# Nanobody mutants against toxin ParE1/3/4

The target is toxin ParE1/3/4 from Microcella: MSGAGRLLRVAAEAKDDLRQLLEWSGTSYGPGARDDYEELIEQAIMALLANPEVQGSRRRDELSRGVRSFHLRGVLRRTVSDPRHALYFRYDDRTLTLLRVLHERQDPRL

The starting nanobody, numbered sequentially along its chain: EVQLVESGGGLVQAGGSLRLSCVASGISLNSRLHAWYRQPPGNERDWVATISRGEILYADSVKGRFTVSRDNAKNTLYLQMNSLEPEDTATYYCWDLYNQIWGQGTLVTVSS

Predicted structure:
Amino acid sequence: MSGAGRLLRVAAEAKDDLRQLLEWSGTSYGPGARDDYEELIEQAIMALLANPEVQGSRRRDELSRGVRSFHLRGVLRRTVSDPRHALYFRYDDRTLTLLRVLHERQDPRL
Amino acid sequence: EVQLVESGGGLVQAGGSLRLSCVASGISLNSRLHAWYRQPPGNERDWVATISRGEILYADSVKGRFTVSRDNAKNTLYLQMNSLEPEDTATYYCWDLYNQIWGQGTLVTVSS
């Protein structure tokens, strides 16, 4: 059953990461920038739901078994020119779990 | 309080059509990521479609037959289902990414 799609789960930490990132983008660069970054993150999530091993998805087993990352610059046709964040996730046949959304300068070993 | 409420389910003959609605309250759909899932009787919940600000993805099993749309003024997400097959029988759920909430579901039964 390839391409059947997965249930998307968002860990509590990733929910907090998203809230903080989007709030920071809005207060620092305005609501338009926030909306553009939100769309970028959503495009990345949609790409991973279509194929968790899409181009730009990287194994990160050194962080924890089964973890992968996807840097937002890997989103093809994007409006944000220089995104600096990556998604960290795990998946199985039924579920894709978003674990963290971190700036590239943050330490992902959490 | 944030809620998603699905409606529009029912009994329909194979080949027929239904339109499901998901009305959001307490949040704005506002072009944010939302999804439709379904749970066939006795089976696990399956992905149907995901909608974001201008991009929609469909499961292969529903492509060409189902269409997702959104009316931001009514804060409502729609699932138009055409050419229904008995295998489409399921409880259909809408889902919101940012609040991690599900609706109560609406049952669609497709008879042969």

All structures and outcomes here are computed predictions, unverified by any measurement.

## p.Ser52Thr and p.Asn99Thr

The binder's Ser52, in CDR2, rests against target Met46, while Asn99, in CDR3, only grazes target Lys15. What happens when both become threonine?

Result: The calculation disfavors the pair, and the starting design remains the running best. The model cannot place the mutant reliably, and neither mutation can be singled out.

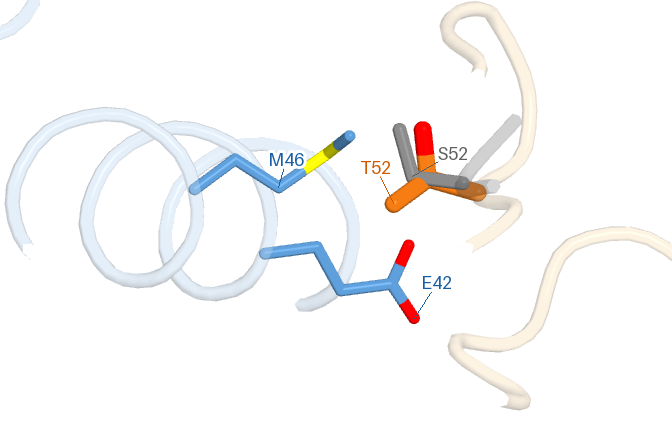
Position 52 in p.Ser52Thr near target Glu42 and Met46, with the old side chain gray, the new one orange and target residues blue. Only one of the repeated predictions is pictured each time, with dashes for its possible hydrogen bonds; the text goes by what most predictions agree on, which may be fewer bonds.

## p.Ser31Asn

In CDR1, the binder's Ser31 just brushes target Glu42. How does asparagine compare?

Result: It comes out behind in the prediction and is dropped. Asn31 also just brushes Glu42, and the binder's Arg32 gains packing against target Glu38, so the contacts do not explain the setback.

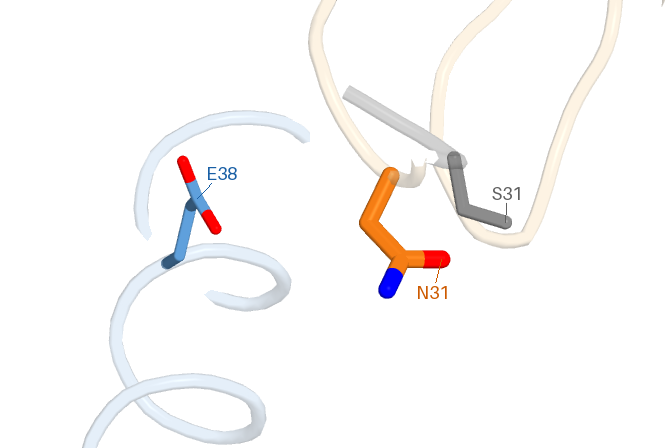
The p.Ser31Asn site with target Glu38.

## p.Ser52Tyr

What if the binder's Ser52, lying against target Met46, becomes tyrosine?

Result: The change is predicted to be severely damaging and is not kept. No dependable binding arrangement emerges. An aromatic ring may be too large for the space between CDR2 and the target helix.

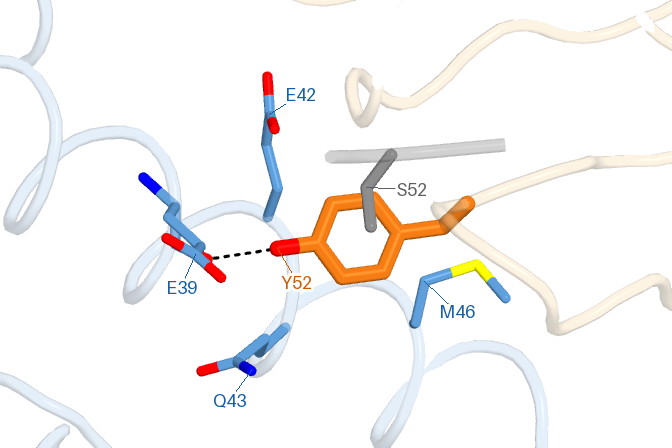
The p.Ser52Tyr site with target Glu39, Glu42, Gln43 and Met46.

## p.Tyr98Lys

The binder's Tyr98, in CDR3, packs against target Glu38 and Glu42 and hydrogen-bonds to the latter. How does lysine fare here?

Result: This mutant is less likely to bind, by the model, and is set aside. Its placement is uncertain. Although lysine complements the nearby acids in charge, it probably cannot replace the ring's broad packing surface.

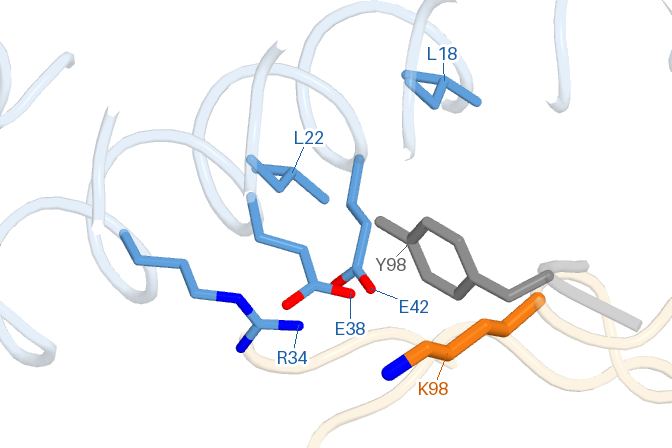
The p.Tyr98Lys site with target Leu18, Leu22, Arg34, Glu38 and Glu42.

## p.Ser31Lys and p.Ser52Ile

The binder's Ser31 skims target Glu42, and Ser52 meets target Met46. What do lysine and isoleucine, respectively, do?

Result: Together they are expected to hurt badly, and the running best stands. The model finds no convincing fit. Crowding at position 52 would agree with the tyrosine mutant, but Lys31 may contribute.

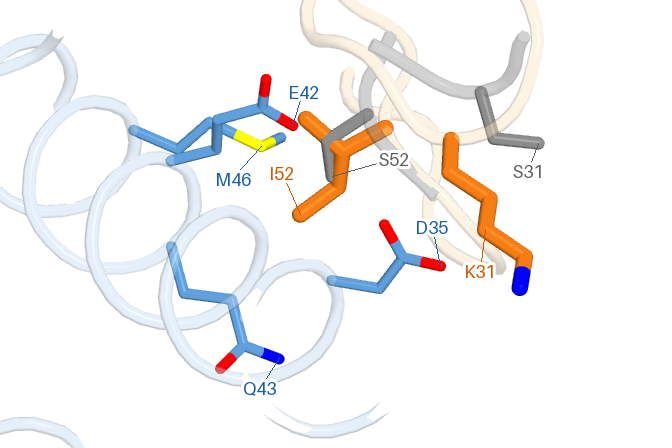
The p.Ser52Ile and p.Ser31Lys sites with target Asp35, Glu42, Gln43 and Met46.

## p.Ser31Lys and p.Leu57Gly

Here the binder's Ser31, at the fringe of target Glu42, becomes lysine, and Leu57, which covers target Met46 from CDR2, becomes glycine. What is the effect?

Result: The pair falls behind in the prediction and is discarded. No trustworthy complex is obtained. Glycine removes a hydrophobic side chain, a plausible cost that cannot be separated from that of Lys31.

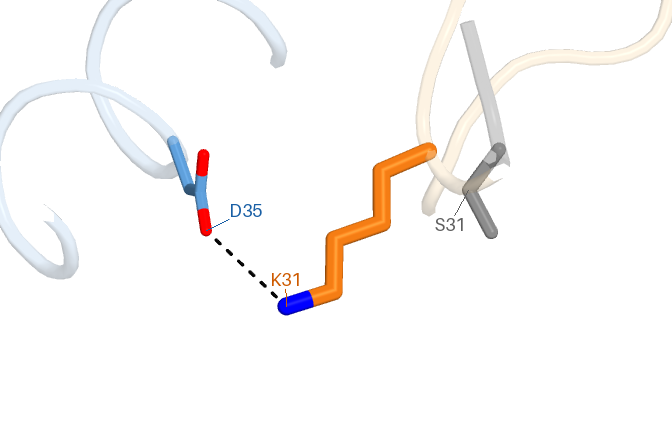
The p.Ser31Lys site with target Asp35.

## p.Thr50His

The binder's Thr50, in CDR2, also touches target Met46. What does histidine do in its place?

Result: The calculation favors it, making this the running best. His50 keeps Met46 and reaches target Leu49, while the binder's Trp102 loses target Leu7. The ring probably covers this hydrophobic patch more fully than threonine does.

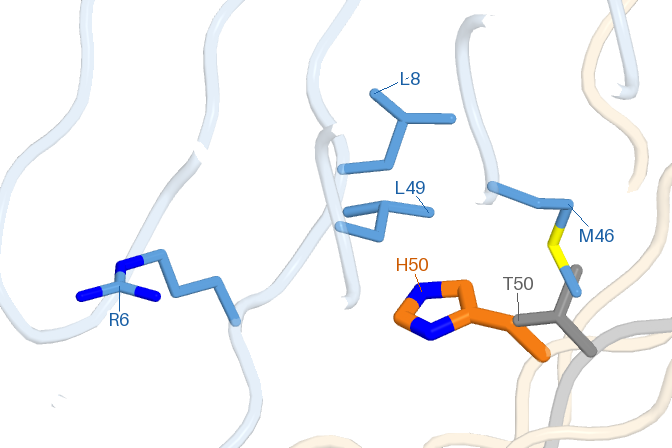
The p.Thr50His site with target Arg6, Leu8, Met46 and Leu49.

## p.Tyr98Trp

In the running best, the binder's Tyr98 lies against target Glu38 and hydrogen-bonds to target Glu42. How does tryptophan compare?

Result: It is predicted to be advantageous and is carried forward. Trp98 retains the hydrogen bond and packs against target Leu18, Leu22, Glu38, Ile41 and Glu42. Its larger ring likely fills a hydrophobic recess between helices while still offering a hydrogen-bond donor. Elsewhere, the binder's Leu57 gains target Leu49, and its Asp60 leaves target Gly3.

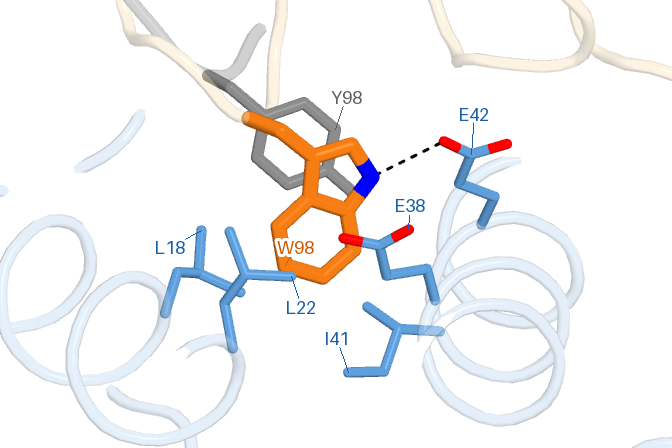
The p.Tyr98Trp site with target Leu18, Leu22, Glu38, Ile41 and Glu42.

## p.His50Val and p.Glu55Met

In CDR2, the binder's His50 contacts target Met46 and Leu49, and Glu55 contacts Met46. What follows from valine at 50 and methionine at 55?

Result: The combination is expected to hurt and is left behind. Both new residues touch Met46, but Val50 falls short of Leu49. The binder's Arg45, Trp47 and Ser52 also lose contacts. Shorter reach at position 50 is a possible cause, though Met55 is not tested alone.

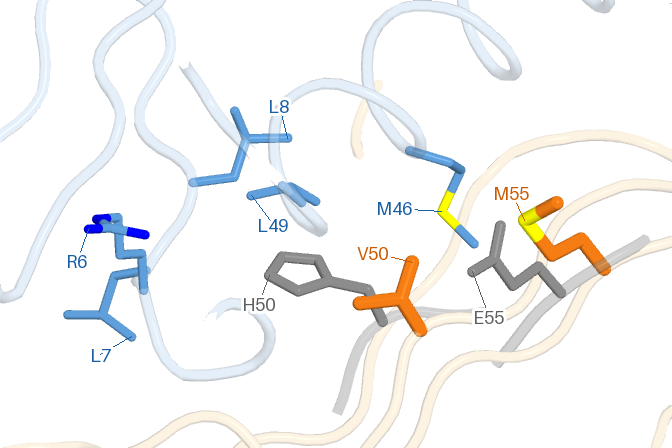
The p.His50Val and p.Glu55Met sites with target Arg6, Leu7, Leu8, Met46 and Leu49.

## p.Arg53Lys and p.Ala59Leu

The binder's Arg53, in CDR2, packs against target Glu39 and forms a salt bridge with it, while Ala59 has no lasting target contact. How do lysine at 53 and leucine at 59 fare?

Result: The mutant comes out ahead in the prediction and becomes the running best. Lys53 keeps the salt bridge without the packing, and Leu59 stays clear of the target. The binder's Arg32 gains packing against target Glu38 and Glu42 and a salt bridge to Glu42. That may explain the benefit, which cannot be assigned to either mutation.

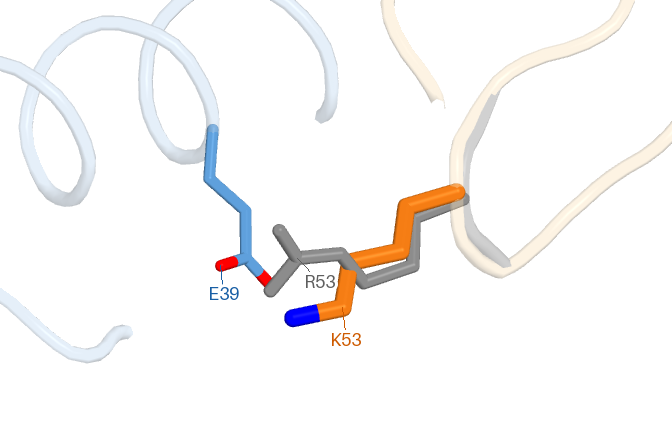
The p.Arg53Lys site with target Glu39.

## p.Arg32Lys and p.Leu57Thr

The binder's Arg32, in CDR1, packs and forms salt bridges with target Glu38 and Glu42, while Leu57 covers target Met46, Leu49 and Ala50. What if they become lysine and threonine, respectively?

Result: The calculation strongly disfavors this mutant, so neither mutation stays. Lys32 holds only the Glu38 salt bridge, Thr57 scarcely reaches Met46, and the binder's Trp47 loses target Ala4. Charge pairing and hydrophobic cover both shrink, and either could be responsible.

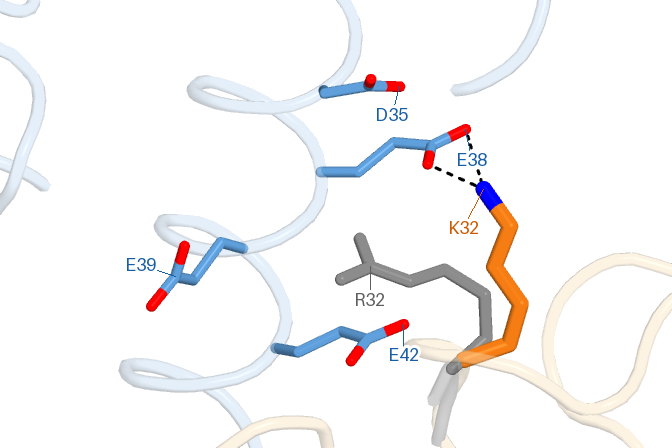
The p.Arg32Lys site with target Asp35, Glu38, Glu39 and Glu42.

## p.Ser52Thr

The binder's Ser52 still leans on target Met46. What does threonine do on its own?

Result: It is predicted to be tolerated, with no clear gain, and serine stays. Thr52 keeps Met46, while the binder's Leu57 loses target Leu49. An extra methyl group apparently fits. This casts suspicion on p.Asn99Thr in the first mutant, although the surrounding design has since changed.

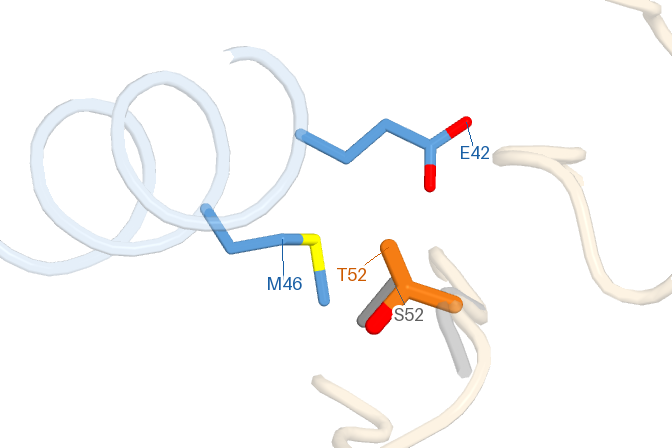
The p.Ser52Thr site with target Glu42 and Met46.

## p.Arg32His and p.Trp98His

The binder's Arg32 pairs with target Glu38 and Glu42, and Trp98 spans those acids and target Leu18, Leu22 and Ile41. What happens with histidine at both positions?

Result: By the model, binding becomes less likely, and the running best is unchanged. Both histidines hydrogen-bond to Glu38, and His98 packs against it, but the position 32 salt bridges and the position 98 hydrophobic contacts disappear. Those losses probably outweigh a new hydrogen bond from the binder's Trp47 to the backbone of target Gly5.

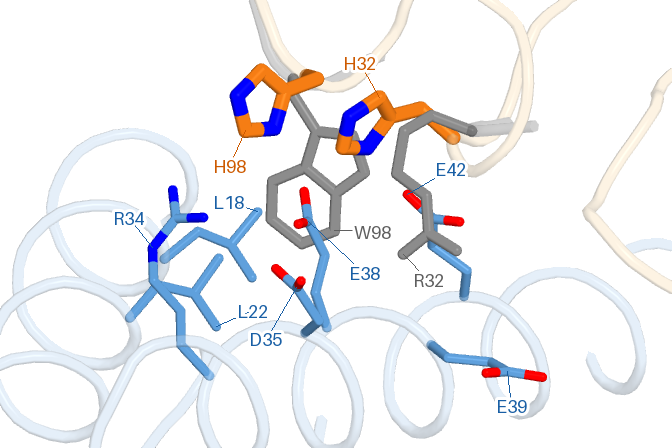
The p.Trp98His and p.Arg32His sites with target Leu18, Leu22, Arg34, Asp35, Glu38, Glu39 and Glu42.

## p.Glu55Asp and p.Leu57His

The binder's Glu55 touches target Met46, and Leu57 extends over target Met46, Leu49 and Ala50. How do aspartate at 55 and histidine at 57 compare?

Result: They come out far behind in the prediction and are dropped. Both contact Met46, but His57 misses Leu49 and Ala50. The binder's Arg32 and Trp47 also lose packing, against target Glu42 and Ala4 respectively. A polar ring may suit this spot poorly, though Asp55 could share the blame.

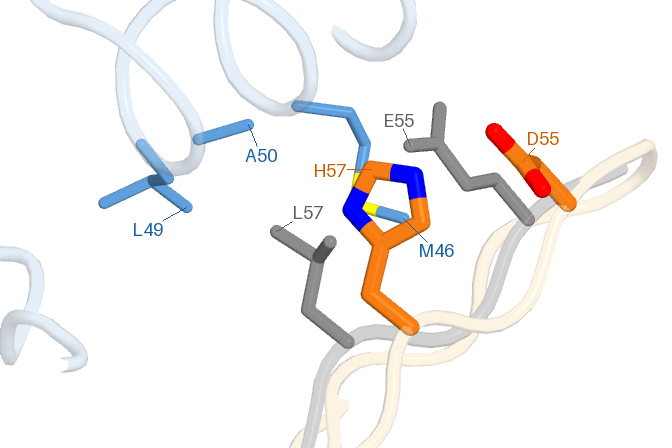
The p.Leu57His and p.Glu55Asp sites with target Met46, Leu49 and Ala50.

## p.Leu57Asp

What if the only change is aspartate for the binder's Leu57, which sits over target Met46, Leu49 and Ala50?

Result: This is expected to hurt greatly, and leucine stays. Asp57 merely grazes Ala50. The binder's Arg32 loses target Glu42 and its Leu33 loses target Ile45, although its Lys53 gains packing against target Glu39. A short, charged side chain is probably a poor cover for a nonpolar patch, and the glycine, threonine and histidine mutants likewise point to a need for hydrophobic bulk.

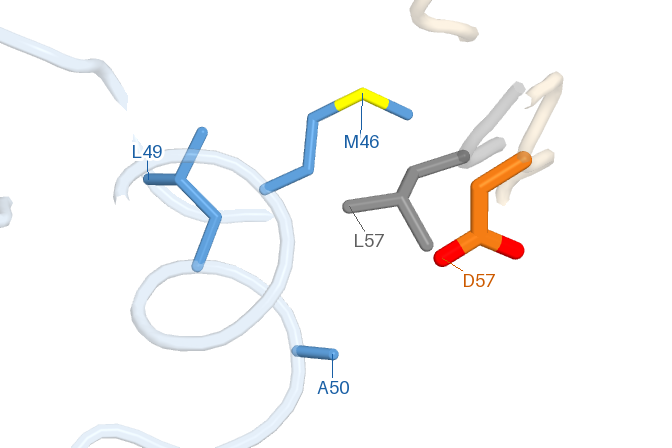
The p.Leu57Asp site with target Met46, Leu49 and Ala50.

## p.Ser28Thr

The binder's Ser28, in CDR1, makes no persistent contact with the target. What does threonine do there?

Result: The prediction is essentially unchanged, and the mutation is not adopted. Thr28 also stays off the target, which probably explains the indifference.

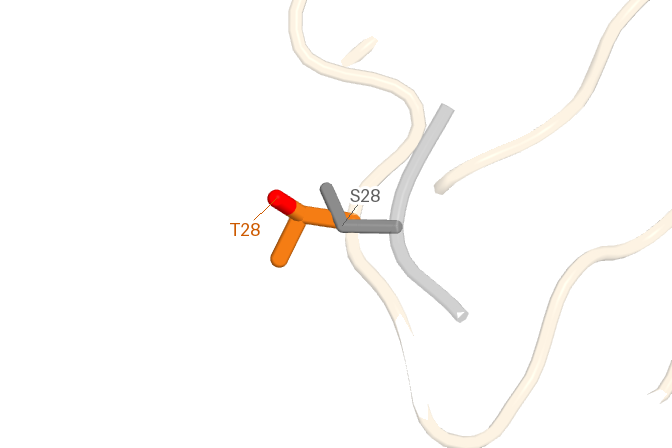
The p.Ser28Thr site, with no target residue near enough to draw.

## p.Ser31Asn and p.Leu97Phe

The binder's Ser31 brushes target Glu42, while Leu97, in CDR3, lightly touches target Leu8, Val10, Glu42 and Ile45. What comes of asparagine at 31 and phenylalanine at 97?

Result: The pair is favored by the calculation and becomes the running best. Asn31 remains peripheral, whereas Phe97 packs against target Leu8, Val10, Leu18, Ile45 and Leu98. The binder's Arg32 gains a hydrogen bond to the backbone of target Asp35, while its Leu33, Arg45 and Leu57 give up contacts. Since p.Ser31Asn alone was disfavored in the starting design, the likelier source of the gain is Phe97 filling a hydrophobic pocket.

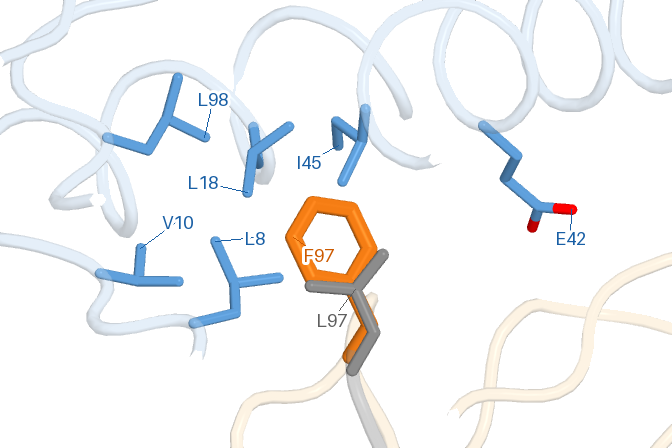
The p.Leu97Phe site with target Leu8, Val10, Leu18, Glu42, Ile45 and Leu98.

## p.Ser52Thr

With Asn31 and Phe97 in place, the binder's Ser52 continues to touch target Met46. How does threonine fare in this setting?

Result: The calculation rates the two about equally, so serine is retained. Thr52 contacts target Glu42 as well as Met46, but the added contact seems to count for little.

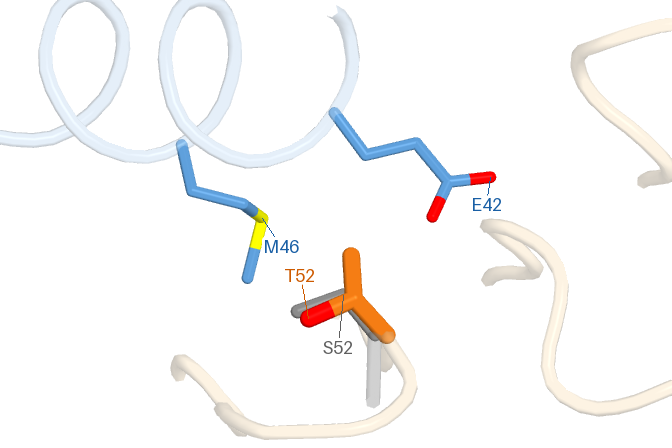
The p.Ser52Thr site with target Glu42 and Met46.

## p.Glu55Met and p.Phe97Lys

The binder's Glu55 lies against target Met46, and Phe97 sits among target Leu8, Val10, Leu18, Ile45 and Leu98. What do methionine at 55 and lysine at 97 do?

Result: The mutant is much less likely to bind, by the model, and is not kept. Met55 holds Met46. Lys97 keeps Leu8 and Ile45 and forms a salt bridge with target Glu42, but leaves the rest of the pocket. The binder's Arg32 loses target Glu42 and Asp35, while its Leu33, Trp47 and His50 gain contacts. Lysine may both underfill the pocket and compete with Arg32, although a cost from Met55 cannot be excluded.

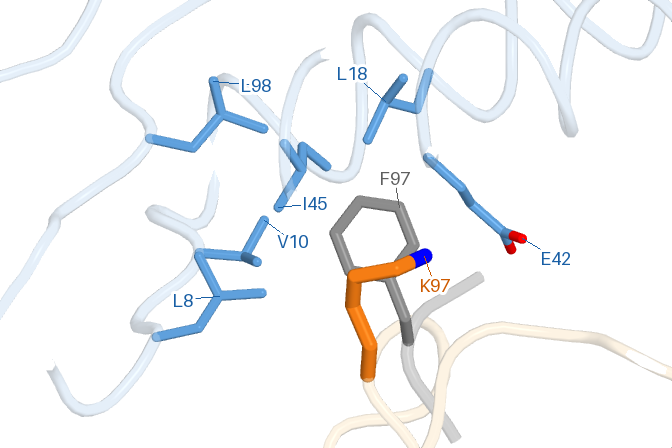
The p.Phe97Lys site with target Leu8, Val10, Leu18, Glu42, Ile45 and Leu98.

## The overall best design

The best design carries p.Ser31Asn, p.Thr50His, p.Arg53Lys, p.Ala59Leu, p.Leu97Phe and p.Tyr98Trp. It comes out far ahead of the start in the prediction, with a confidently modelled interface.

Its sequence is: EVQLVESGGGLVQAGGSLRLSCVASGISLNNRLHAWYRQPPGNERDWVAHISKGEILYLDSVKGRFTVSRDNAKNTLYLQMNSLEPEDTATYYCWDFWNQIWGQGTLVTVSS

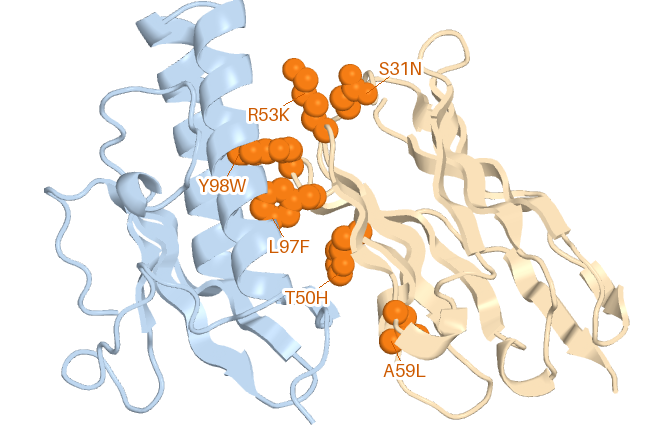
The whole final complex, with the target pale blue, the binder pale orange and the side chains that differ from the start as orange spheres.

## What this target wants from a binder

The predictions favor large aromatic residues in CDR3. The binder's Phe97 fills the pocket between the target's strands and helices, and its Trp98 covers target Leu18, Leu22 and Ile41 while hydrogen-bonding to target Glu42. Alongside them, the binder's Tyr37, Trp47 and Trp95 line the target's stretch from Gly5 to Val10.

Around target Met46 and Leu49, the predictions favor a side chain with histidine's reach at binder position 50, hydrophobic leucine at 57 and a small serine or threonine at 52. Along the acidic helix face, they favor positive charge, with the binder's Arg32 bridging target Glu38 and Glu42 and its Lys53 pairing with target Glu39. The binder's Leu33 also holds this helix, through packing and a backbone hydrogen bond to Glu42.

The calculations argue against bulk at binder position 52, small or polar residues at 57, and lysine in place of the rings at 97 and 98, though some of this evidence comes from paired mutations. On this target, a nearby acid appears to be a poor reason to give up hydrophobic packing.